# Shaping a minibinder against an archaeal AIG2-like protein

The target is a gamma-glutamylcyclotransferase AIG2-like domain-containing protein from Archaeoglobales, possibly one domain of it: MLLFAYGTLMDIEKAGKILKKRVKTARKAFLPNYRITFNVPSPYGTGNPNIEFGGEGVWGVVYEVDERTLELLDNVSPRYRRIEVEVIVNCERVKAWTYVGRVVEDVKPDRSCIERILRGARTHGLPEEYIRSIEEMLKR

The starting design is an 83-residue minibinder: MPRPSFLVYIMLPDDSEIYIFRNKKGLVEGVLITEEGDEIELLEGYTEEEYKDPRALARIAFKRIKELKKKGEVKNVKVFYEE

Computed backbone of the complex, before any changes:
């Protein structure tokens, strides 16, 4: 099964413990026509990462995982729902699962989430222009 | 609004995590995700009617962790509410 990660799950060491021993392969991926947002409410009153249709695209990672891994993620992410999307991996269209917010709120982005996204993005070698666009969110 | 998928979440002092949740069969399941990413079953097969009190579920999970520690199957896990 394929999972598109765009958020903190890209940083397996700090945020993706469920994934740490369960990922078989990891490849850079691009989700066209979406934009990254931070509007899923957190317990701290800030916004966790999300994606919404209507944008220039979202870079992330496609993980190859088993069904149990997705079952665990479904159960431990109560503010997210799983959808299927089509991403571009190495110039090829690939279907993958991803997580989007169930409910959104107008809250400030969680700075820790942005930092973990940056760490994950650098670890996986996502495009520098994309990384810089995320870095700019820390300055606002 | 859908019913929340977990009943108990606890982050332990060693960055291990306890999740207790209703699985797809409607049964209560509990797992420990260690800091290293290992999945360890803590409880399985309970109906919600048998355990409607999250504190009772947490106590069962803690007791199971203590048993596993005695067997040497779990080492550096510290229970946050350990007594």
């Amino acid at each position: 099964m394929l999972l598109f990660a765009y958020g903190t799950l890209m940083d397996i060491e700090k945020a993706g413990k469920i994934l740490k021993k369960r990922v078989k392969t990891a490849r850079k991926a691009f989700l066209p026509n979406y934009r990254i947002t931070f509007n899923v409410p957190s317990p701290y009153g800030t916004g966790n990462p999300n994606i919404e249709f209507g944008g220039e695209g979202v870079w992330g990672v496609v993980y190859e995982v088993d069904e149990r891994t997705l079952e665990l993620l479904d159960n431990v992410s109560p503010r997210y729902r799983r959808i299927e999307v089509e991403v571009i991996v190495n110039c090829e269209r690939v279907k993958a699962w991803t997580y989007v917010g169930r409910v959104v709120e107008d809250v400030k982005p969680d700075r820790s989430c942005i930092e973990r996204i940056l760490r994950g993005a650098r670890t996986h070698g996502l495009p520098e222009e994309y990384i810089r666009s995320i870095e700019e969110m820390l300055k606002r | 609004m859908p019913r929340p998928s977990f009943l108990v979440y606890i982050m332990l002092p060693d960055d291990s995590e306890i999740y207790i949740f209703r699985n797809k069969k409607g049964l209560v399941e509990g797992v420990l995700i260690t800091e290293e990413g290992d999945e360890i079953e803590l409880l399985e097969g309970y109906t919600e009617e048998e355990y409607k009190d999250p504190r009772a579920l947490a106590r069962i999970a803690f007791k199971r962790i203590k048993e596993l520690k005695k067997k040497g199957e779990v080492k550096n896990v510290k229970v946050f509410y350990e007594e």

The site on the target spans helical residues between Lys17 and Lys20 and between Glu67 and Val76, together with the loop residues Lys21, Arg22, Pro43, Tyr44, Pro78, Arg79 and Arg102. All structures and binding effects described here are computed, not measured. Each candidate carries swaps in the binder and is compared with the parent, the best design so far. The first parent has no reliably predicted placement on the target.

## The central strands and their loops

Judged against the starting design, I20F with E36D confers improved predicted binding. A defined complex emerges, although the binder's Phe20, on strand 2, makes no lasting contact, and its loop residue Asp36 only grazes target Lys20 and Lys21. These contacts do not explain the gain. Both swaps are carried forward.

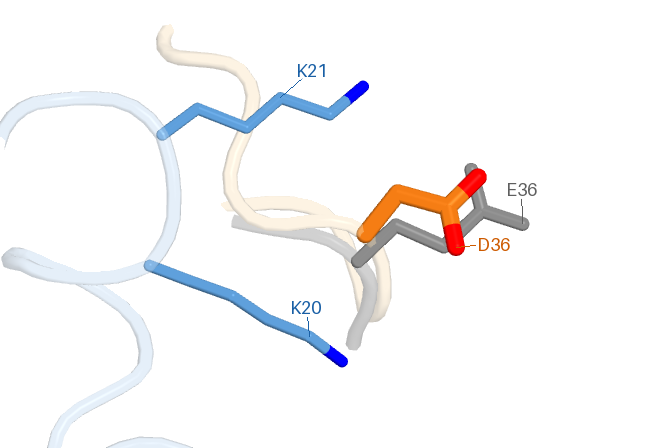
E36D beside target Lys20 and Lys21, with the old side chain in gray, the new one in orange and target residues in blue. In every panel, a dashed line is a polar contact in that particular model; the text counts only contacts that most of the models share.

Under P2E and I33Q, predicted binding is far worse, and the complex is no longer well defined. In the parent, loop residue Pro2 has no stable contact, while Ile33 on strand 3 rests against target Lys17 and Ile18. A polar amide may suit that greasy contact poorly.

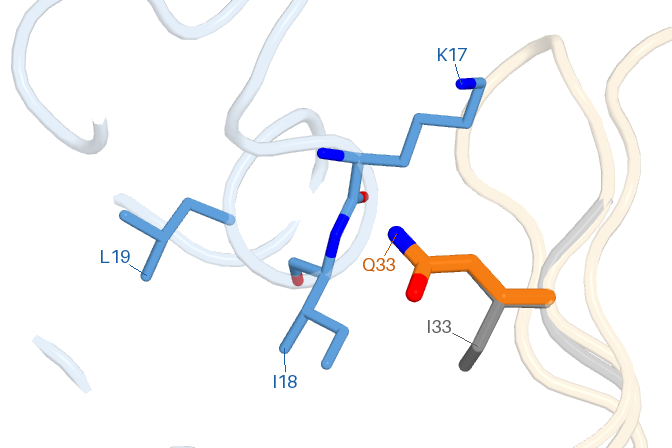
I33Q overlaid on the parent's pose, near target Lys17 and Ile18.

Once Y19I and G37E are made, the binder is expected to grip the target far more loosely, with no dependable placement. The parent's Tyr19, on strand 2, covers target Val76, and its Gly37, on strand 4, brushes target Lys17, Lys20 and Lys21. Isoleucine may lack the ring's reach, or glutamate may crowd a space that glycine fits.

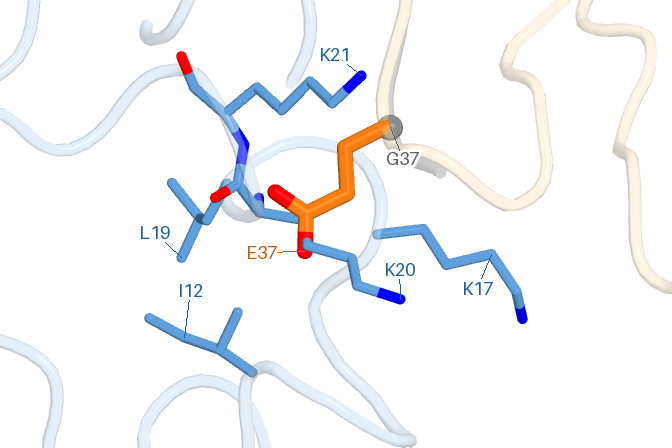
G37E overlaid on the parent's pose, near target Lys17, Lys20 and Lys21.

Modelling F21L with D38S suggests far poorer binding, and the placement becomes uncertain. The binder's Phe21, on strand 2, lies against target Leu72 and Asn75, and its Asp38, on strand 4, forms a salt bridge with target Lys21. Leucine offers less surface and serine no charge, so either could be responsible.

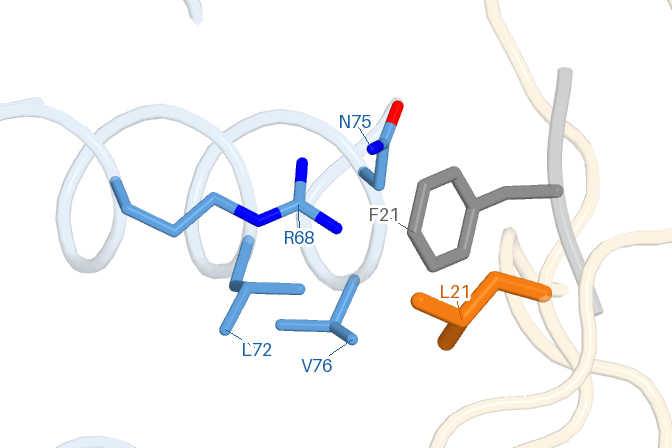
F21L with target Arg68, Leu72, Asn75 and Val76.

For the candidate combining F6L, I33F and E39K, the predicted result is a large loss relative to the parent. No reliable complex remains. The parent's Phe6, on strand 1, has no persistent contact, but its Glu39, on strand 4, pairs with target Arg22 and Arg68, which would probably repel lysine. A ring at binder position 33 may also be too bulky beside target Ile18.

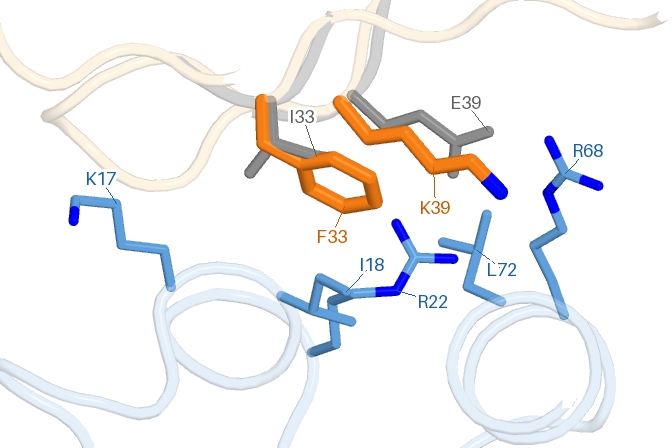
I33F and E39K overlaid on the parent's pose, with target Lys17, Ile18, Arg22 and Arg68.

With K24R and D38E, the modelled hold on the target is far looser, and the binder finds no clear position. Both swaps preserve charge, so shape may matter where the binder's loop residue Lys24 lies along target Glu71, or where its Asp38 meets target Lys21. None of these candidates displaces the I20F/E36D parent.

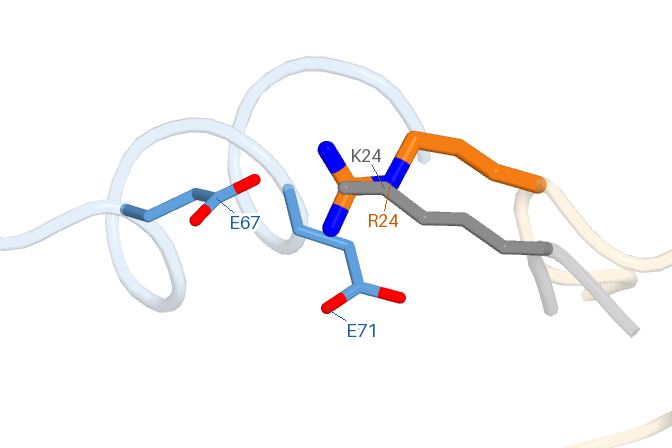
K24R overlaid on the parent's pose, near target Glu67 and Glu71.

## The edges of the contact surface

F6R with E41K confers essentially no change in predicted binding. The binder's Arg6 gains a hydrogen bond to the backbone of target Val76, while Lys41 on strand 4 gives up the salt bridge that glutamate made with target Arg68. The two effects may cancel, or both may be small. The parent stays.

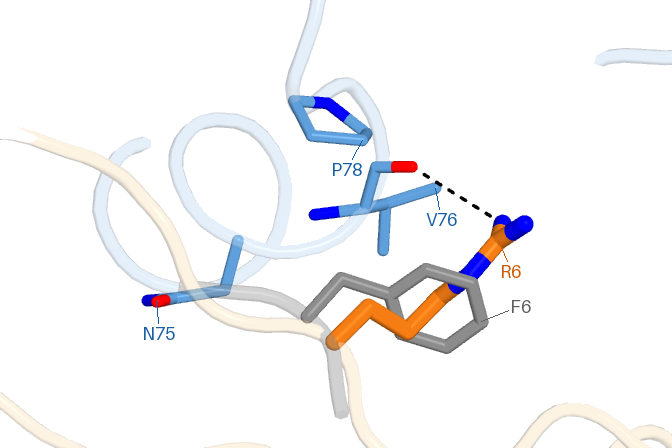
F6R beside target Asn75, Val76 and Pro78.

Under E35D and D36E, predicted binding is largely unaffected. The acid at binder loop position 35 moves its salt bridge from target Lys20 to Lys17 and keeps a backbone hydrogen bond to Lys20. The binder's Asp15 adds a backbone hydrogen bond to target Lys17, and the restored Glu36 remains peripheral. This hints, without isolating it, that I20F mattered more than E36D. Neither swap is kept.

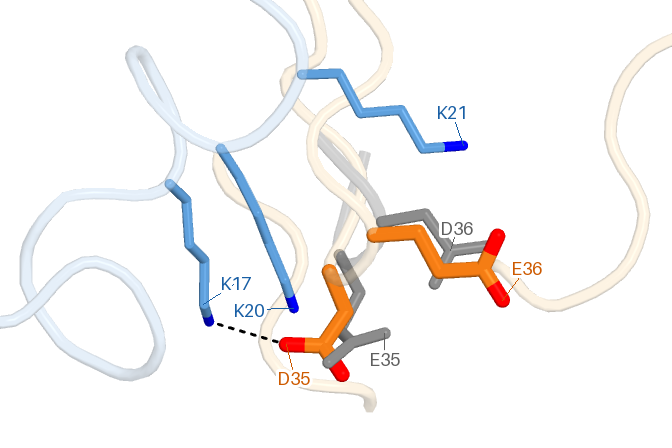
E35D and D36E with target Lys17, Lys20 and Lys21.

Once N23D and E35W are made, the binder is expected to grip more loosely than the parent, and its position becomes unclear. Tryptophan cannot reproduce the salt bridge from the binder's Glu35 to target Lys20. Aspartate also puts a negative charge on strand 2, where Asn23 skims target Glu71. Both are plausible costs, and the pair is dropped.

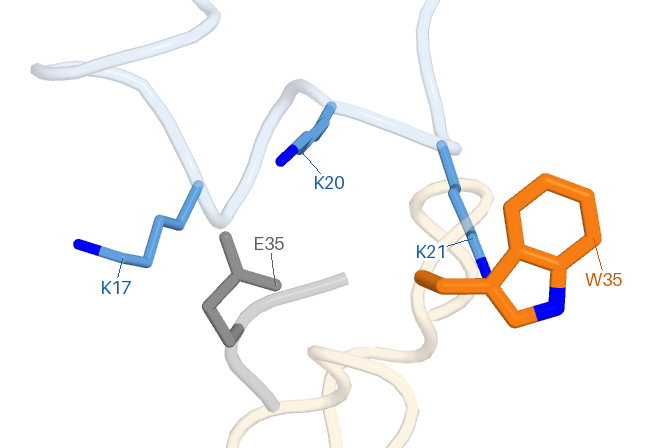
E35W overlaid on the parent's pose, near target Lys17, Lys20 and Lys21.

## Strand 2 and the target helices

Modelling P2H with Y19F suggests poorer binding, with no trustworthy placement, so the parent stands. The binder's ring at position 19, which meets target Val76 in the parent, loses only a hydroxyl. Both candidates that replace the binder's Pro2 fare badly, perhaps because proline restrains the chain, but each carries a second swap.

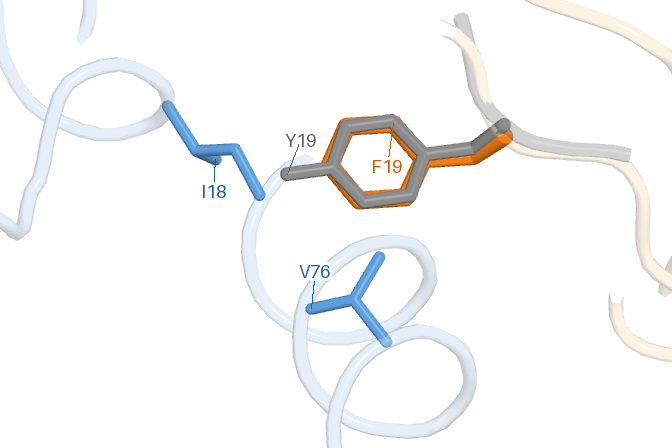
Y19F with target Ile18 and Val76.

For F6R combined with Y19F, the predicted result is a gain, and this candidate becomes the parent. Where tyrosine met only target Val76, the binder's Phe19 also reaches Ile18 and Leu72; a ring without a hydroxyl plausibly settles better among these nonpolar side chains. Arg6 has no consistent contact here. The binder's Tyr9 gains contact with target Val76 and its Asp15 with Lys17, while its Glu41 loses Arg68. The contrast with the previous candidate shows that the fate of Y19F depends on the accompanying swap.

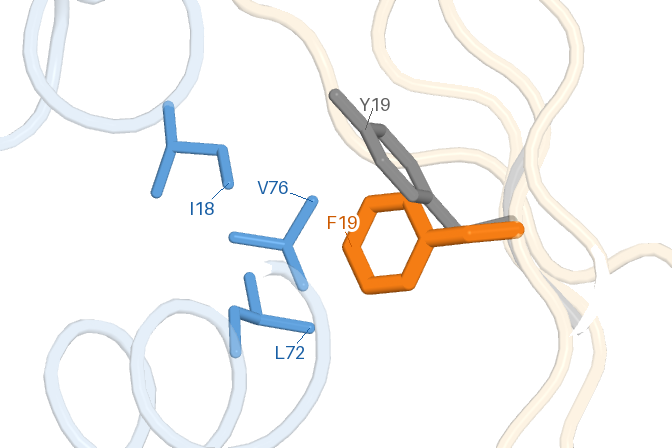
Y19F among target Ile18, Leu72 and Val76.

With D15H, E17D and K24E, the modelled hold is looser, and the parent is retained. On binder strand 2, His15 keeps the backbone hydrogen bond to target Lys17 and Asp17 keeps the salt bridge, but neither packs against that lysine as its predecessor did. At binder position 24, a salt bridge with target Glu67 gives way to a likely repulsion from Glu71. The binder's Tyr9 also leaves target Val76.

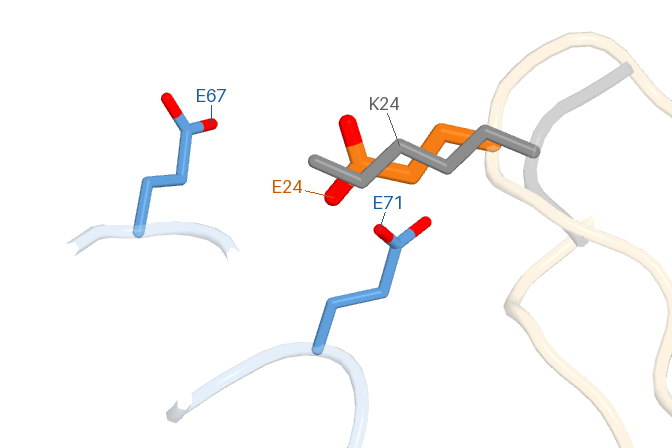
K24E beside target Glu67 and Glu71.

E17Y with I65V confers improved predicted binding, and both swaps pass to the new parent. The binder's Tyr17 trades a salt bridge with target Lys17 for packing across Lys17 and Ile18, so covering nonpolar surface may be worth more here than an ion pair. Binder position 65, in helix 2, makes no sustained contact either way. The binder's Ser5 and Phe19 pick up target Asn75 and its Glu41 regains Arg68, while Tyr9 and Asp15 lose packing contacts.

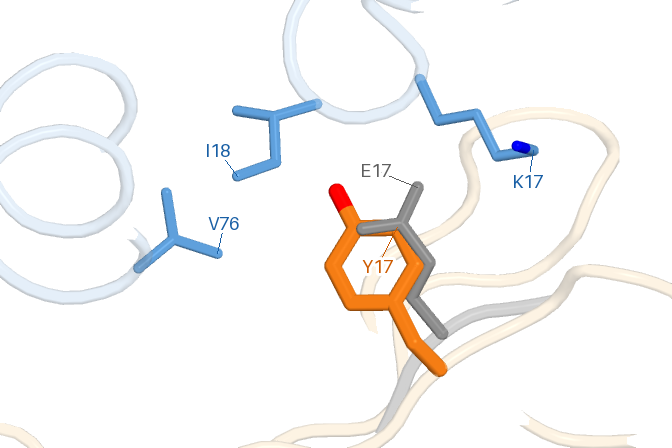
E17Y with target Lys17, Ile18 and Val76.

Under Y17D and F19Y, predicted binding is far worse, and the swaps are discarded. The binder's Asp17 pairs with target Lys17 but no longer covers it or Ile18. Its Tyr19 keeps target Val76 but loses Leu72 and Asn75, and its Glu35 loses the backbone hydrogen bond to Lys20. A recovered salt bridge apparently cannot offset so much lost packing.

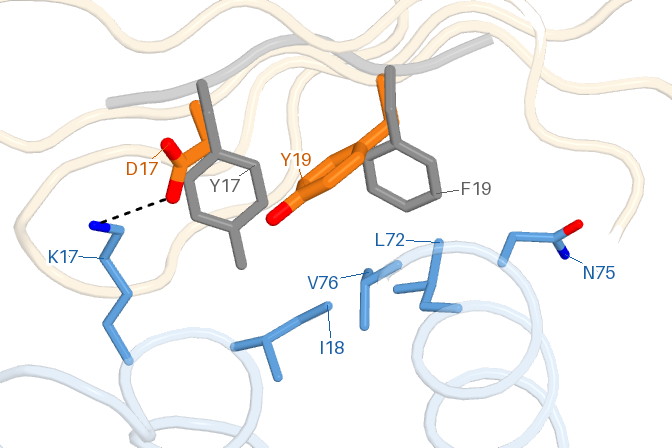
F19Y and Y17D with target Lys17, Ile18, Leu72, Asn75 and Val76.

## Strand 5 and the binder helices

Once I10V, N76Q and K78I are made, the binder is expected to grip more tightly, and all three are adopted. Two previously unengaged positions on binder strand 5 now reach a target loop. The longer Gln76 lies against target Tyr44 and hydrogen-bonds to it, while the nonpolar Ile78 meets target Pro43. Val10, on binder strand 1, has no regular contact. The binder's Leu7 gains target Val76 and Pro78, although its Ser5 loses Asn75 and its Arg6 leaves Val76 and nears the like charge of Arg102. The wider footprint probably outweighs these costs.

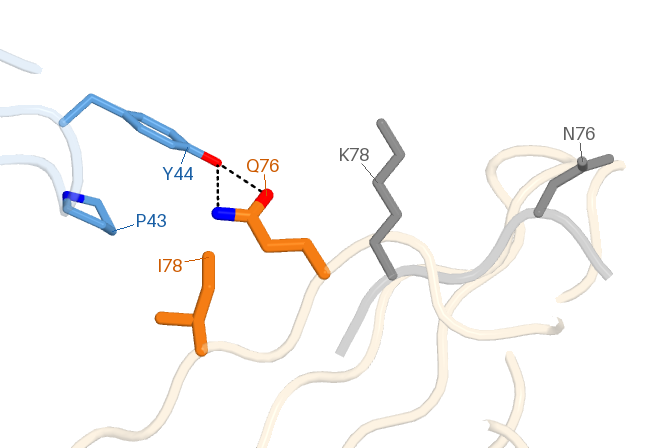
N76Q and K78I beside target Pro43 and Tyr44, with the old binder overlaid on the new pose.

Modelling Y51L with R55G suggests poorer binding, so the parent is kept. These positions, in binder helices 1 and 2, have no lasting target contact before or after. Even so, the binder's Tyr9 loses target Val76 and its Lys24 loses Glu67 and Glu71, while its Glu39 gains packing against Arg22. Glycine tends to destabilize helices, so the effect may be indirect.

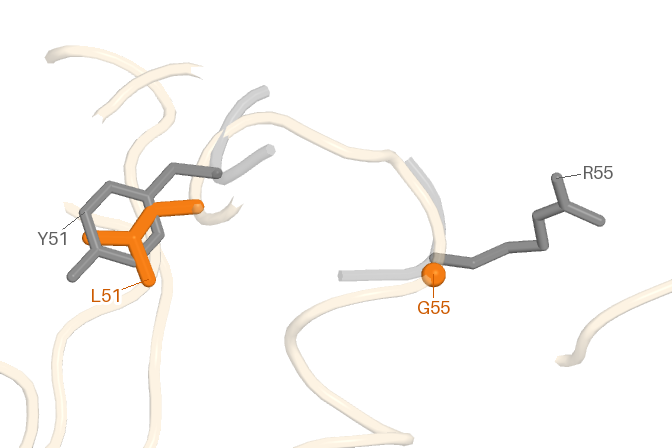
Y51L and R55G, with no target residue near enough to be drawn.

## What the target asks of a binder

The best design overall carries F6R, I10V, E17Y, Y19F, I20F, E36D, I65V, N76Q and K78I. It has a confidently modelled interface and is predicted to bind far better than the start.

Its sequence is: MPRPSRLVYVMLPDDSYIFFFRNKKGLVEGVLITEDGDEIELLEGYTEEEYKDPRALARIAFKRVKELKKKGEVKQVIVFYEE

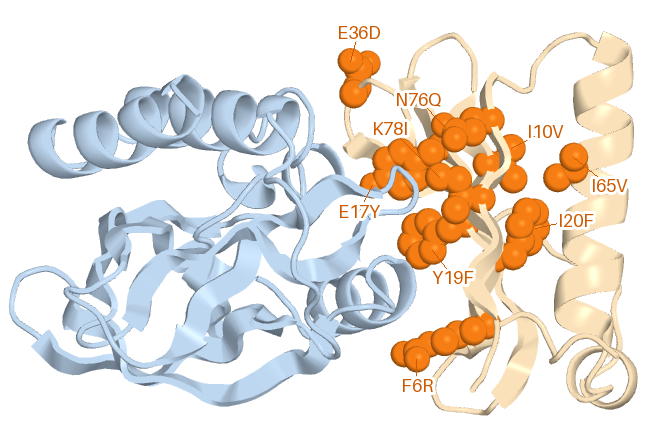
The final complex, with the target in pale blue, the binder in pale orange and side chains that differ from the start as orange spheres.

Swaps were always tested in groups, so preferences at single positions are inferences. The predictions favor a sheet with an aromatic and nonpolar center: the binder's Tyr17, Phe19, Phe21 and Ile33, supported by Leu7 and Tyr9, cover target Lys17, Ile18, Leu72, Asn75 and Val76. Around that center they favor complementary charges, with the binder's Asp38 facing target Lys21, its Glu29 and Glu39 facing the target's arginines at 22 and 68, and its Lys24 facing Glu67. On strand 5 they favor a long amide at 76 for target Tyr44 and nonpolar side chains at 78 and 80 for target Pro43 and Pro78.

The same predictions argue against shrinking the binder's central rings, putting a short acid at 17, placing polar or bulky residues at 33, and reversing the charge at 24 or 39. They also counsel caution with same-charge replacements at 24 and 38, and with changes to Pro2, Gly37 or the binder's helices, even though these make little or no direct contact.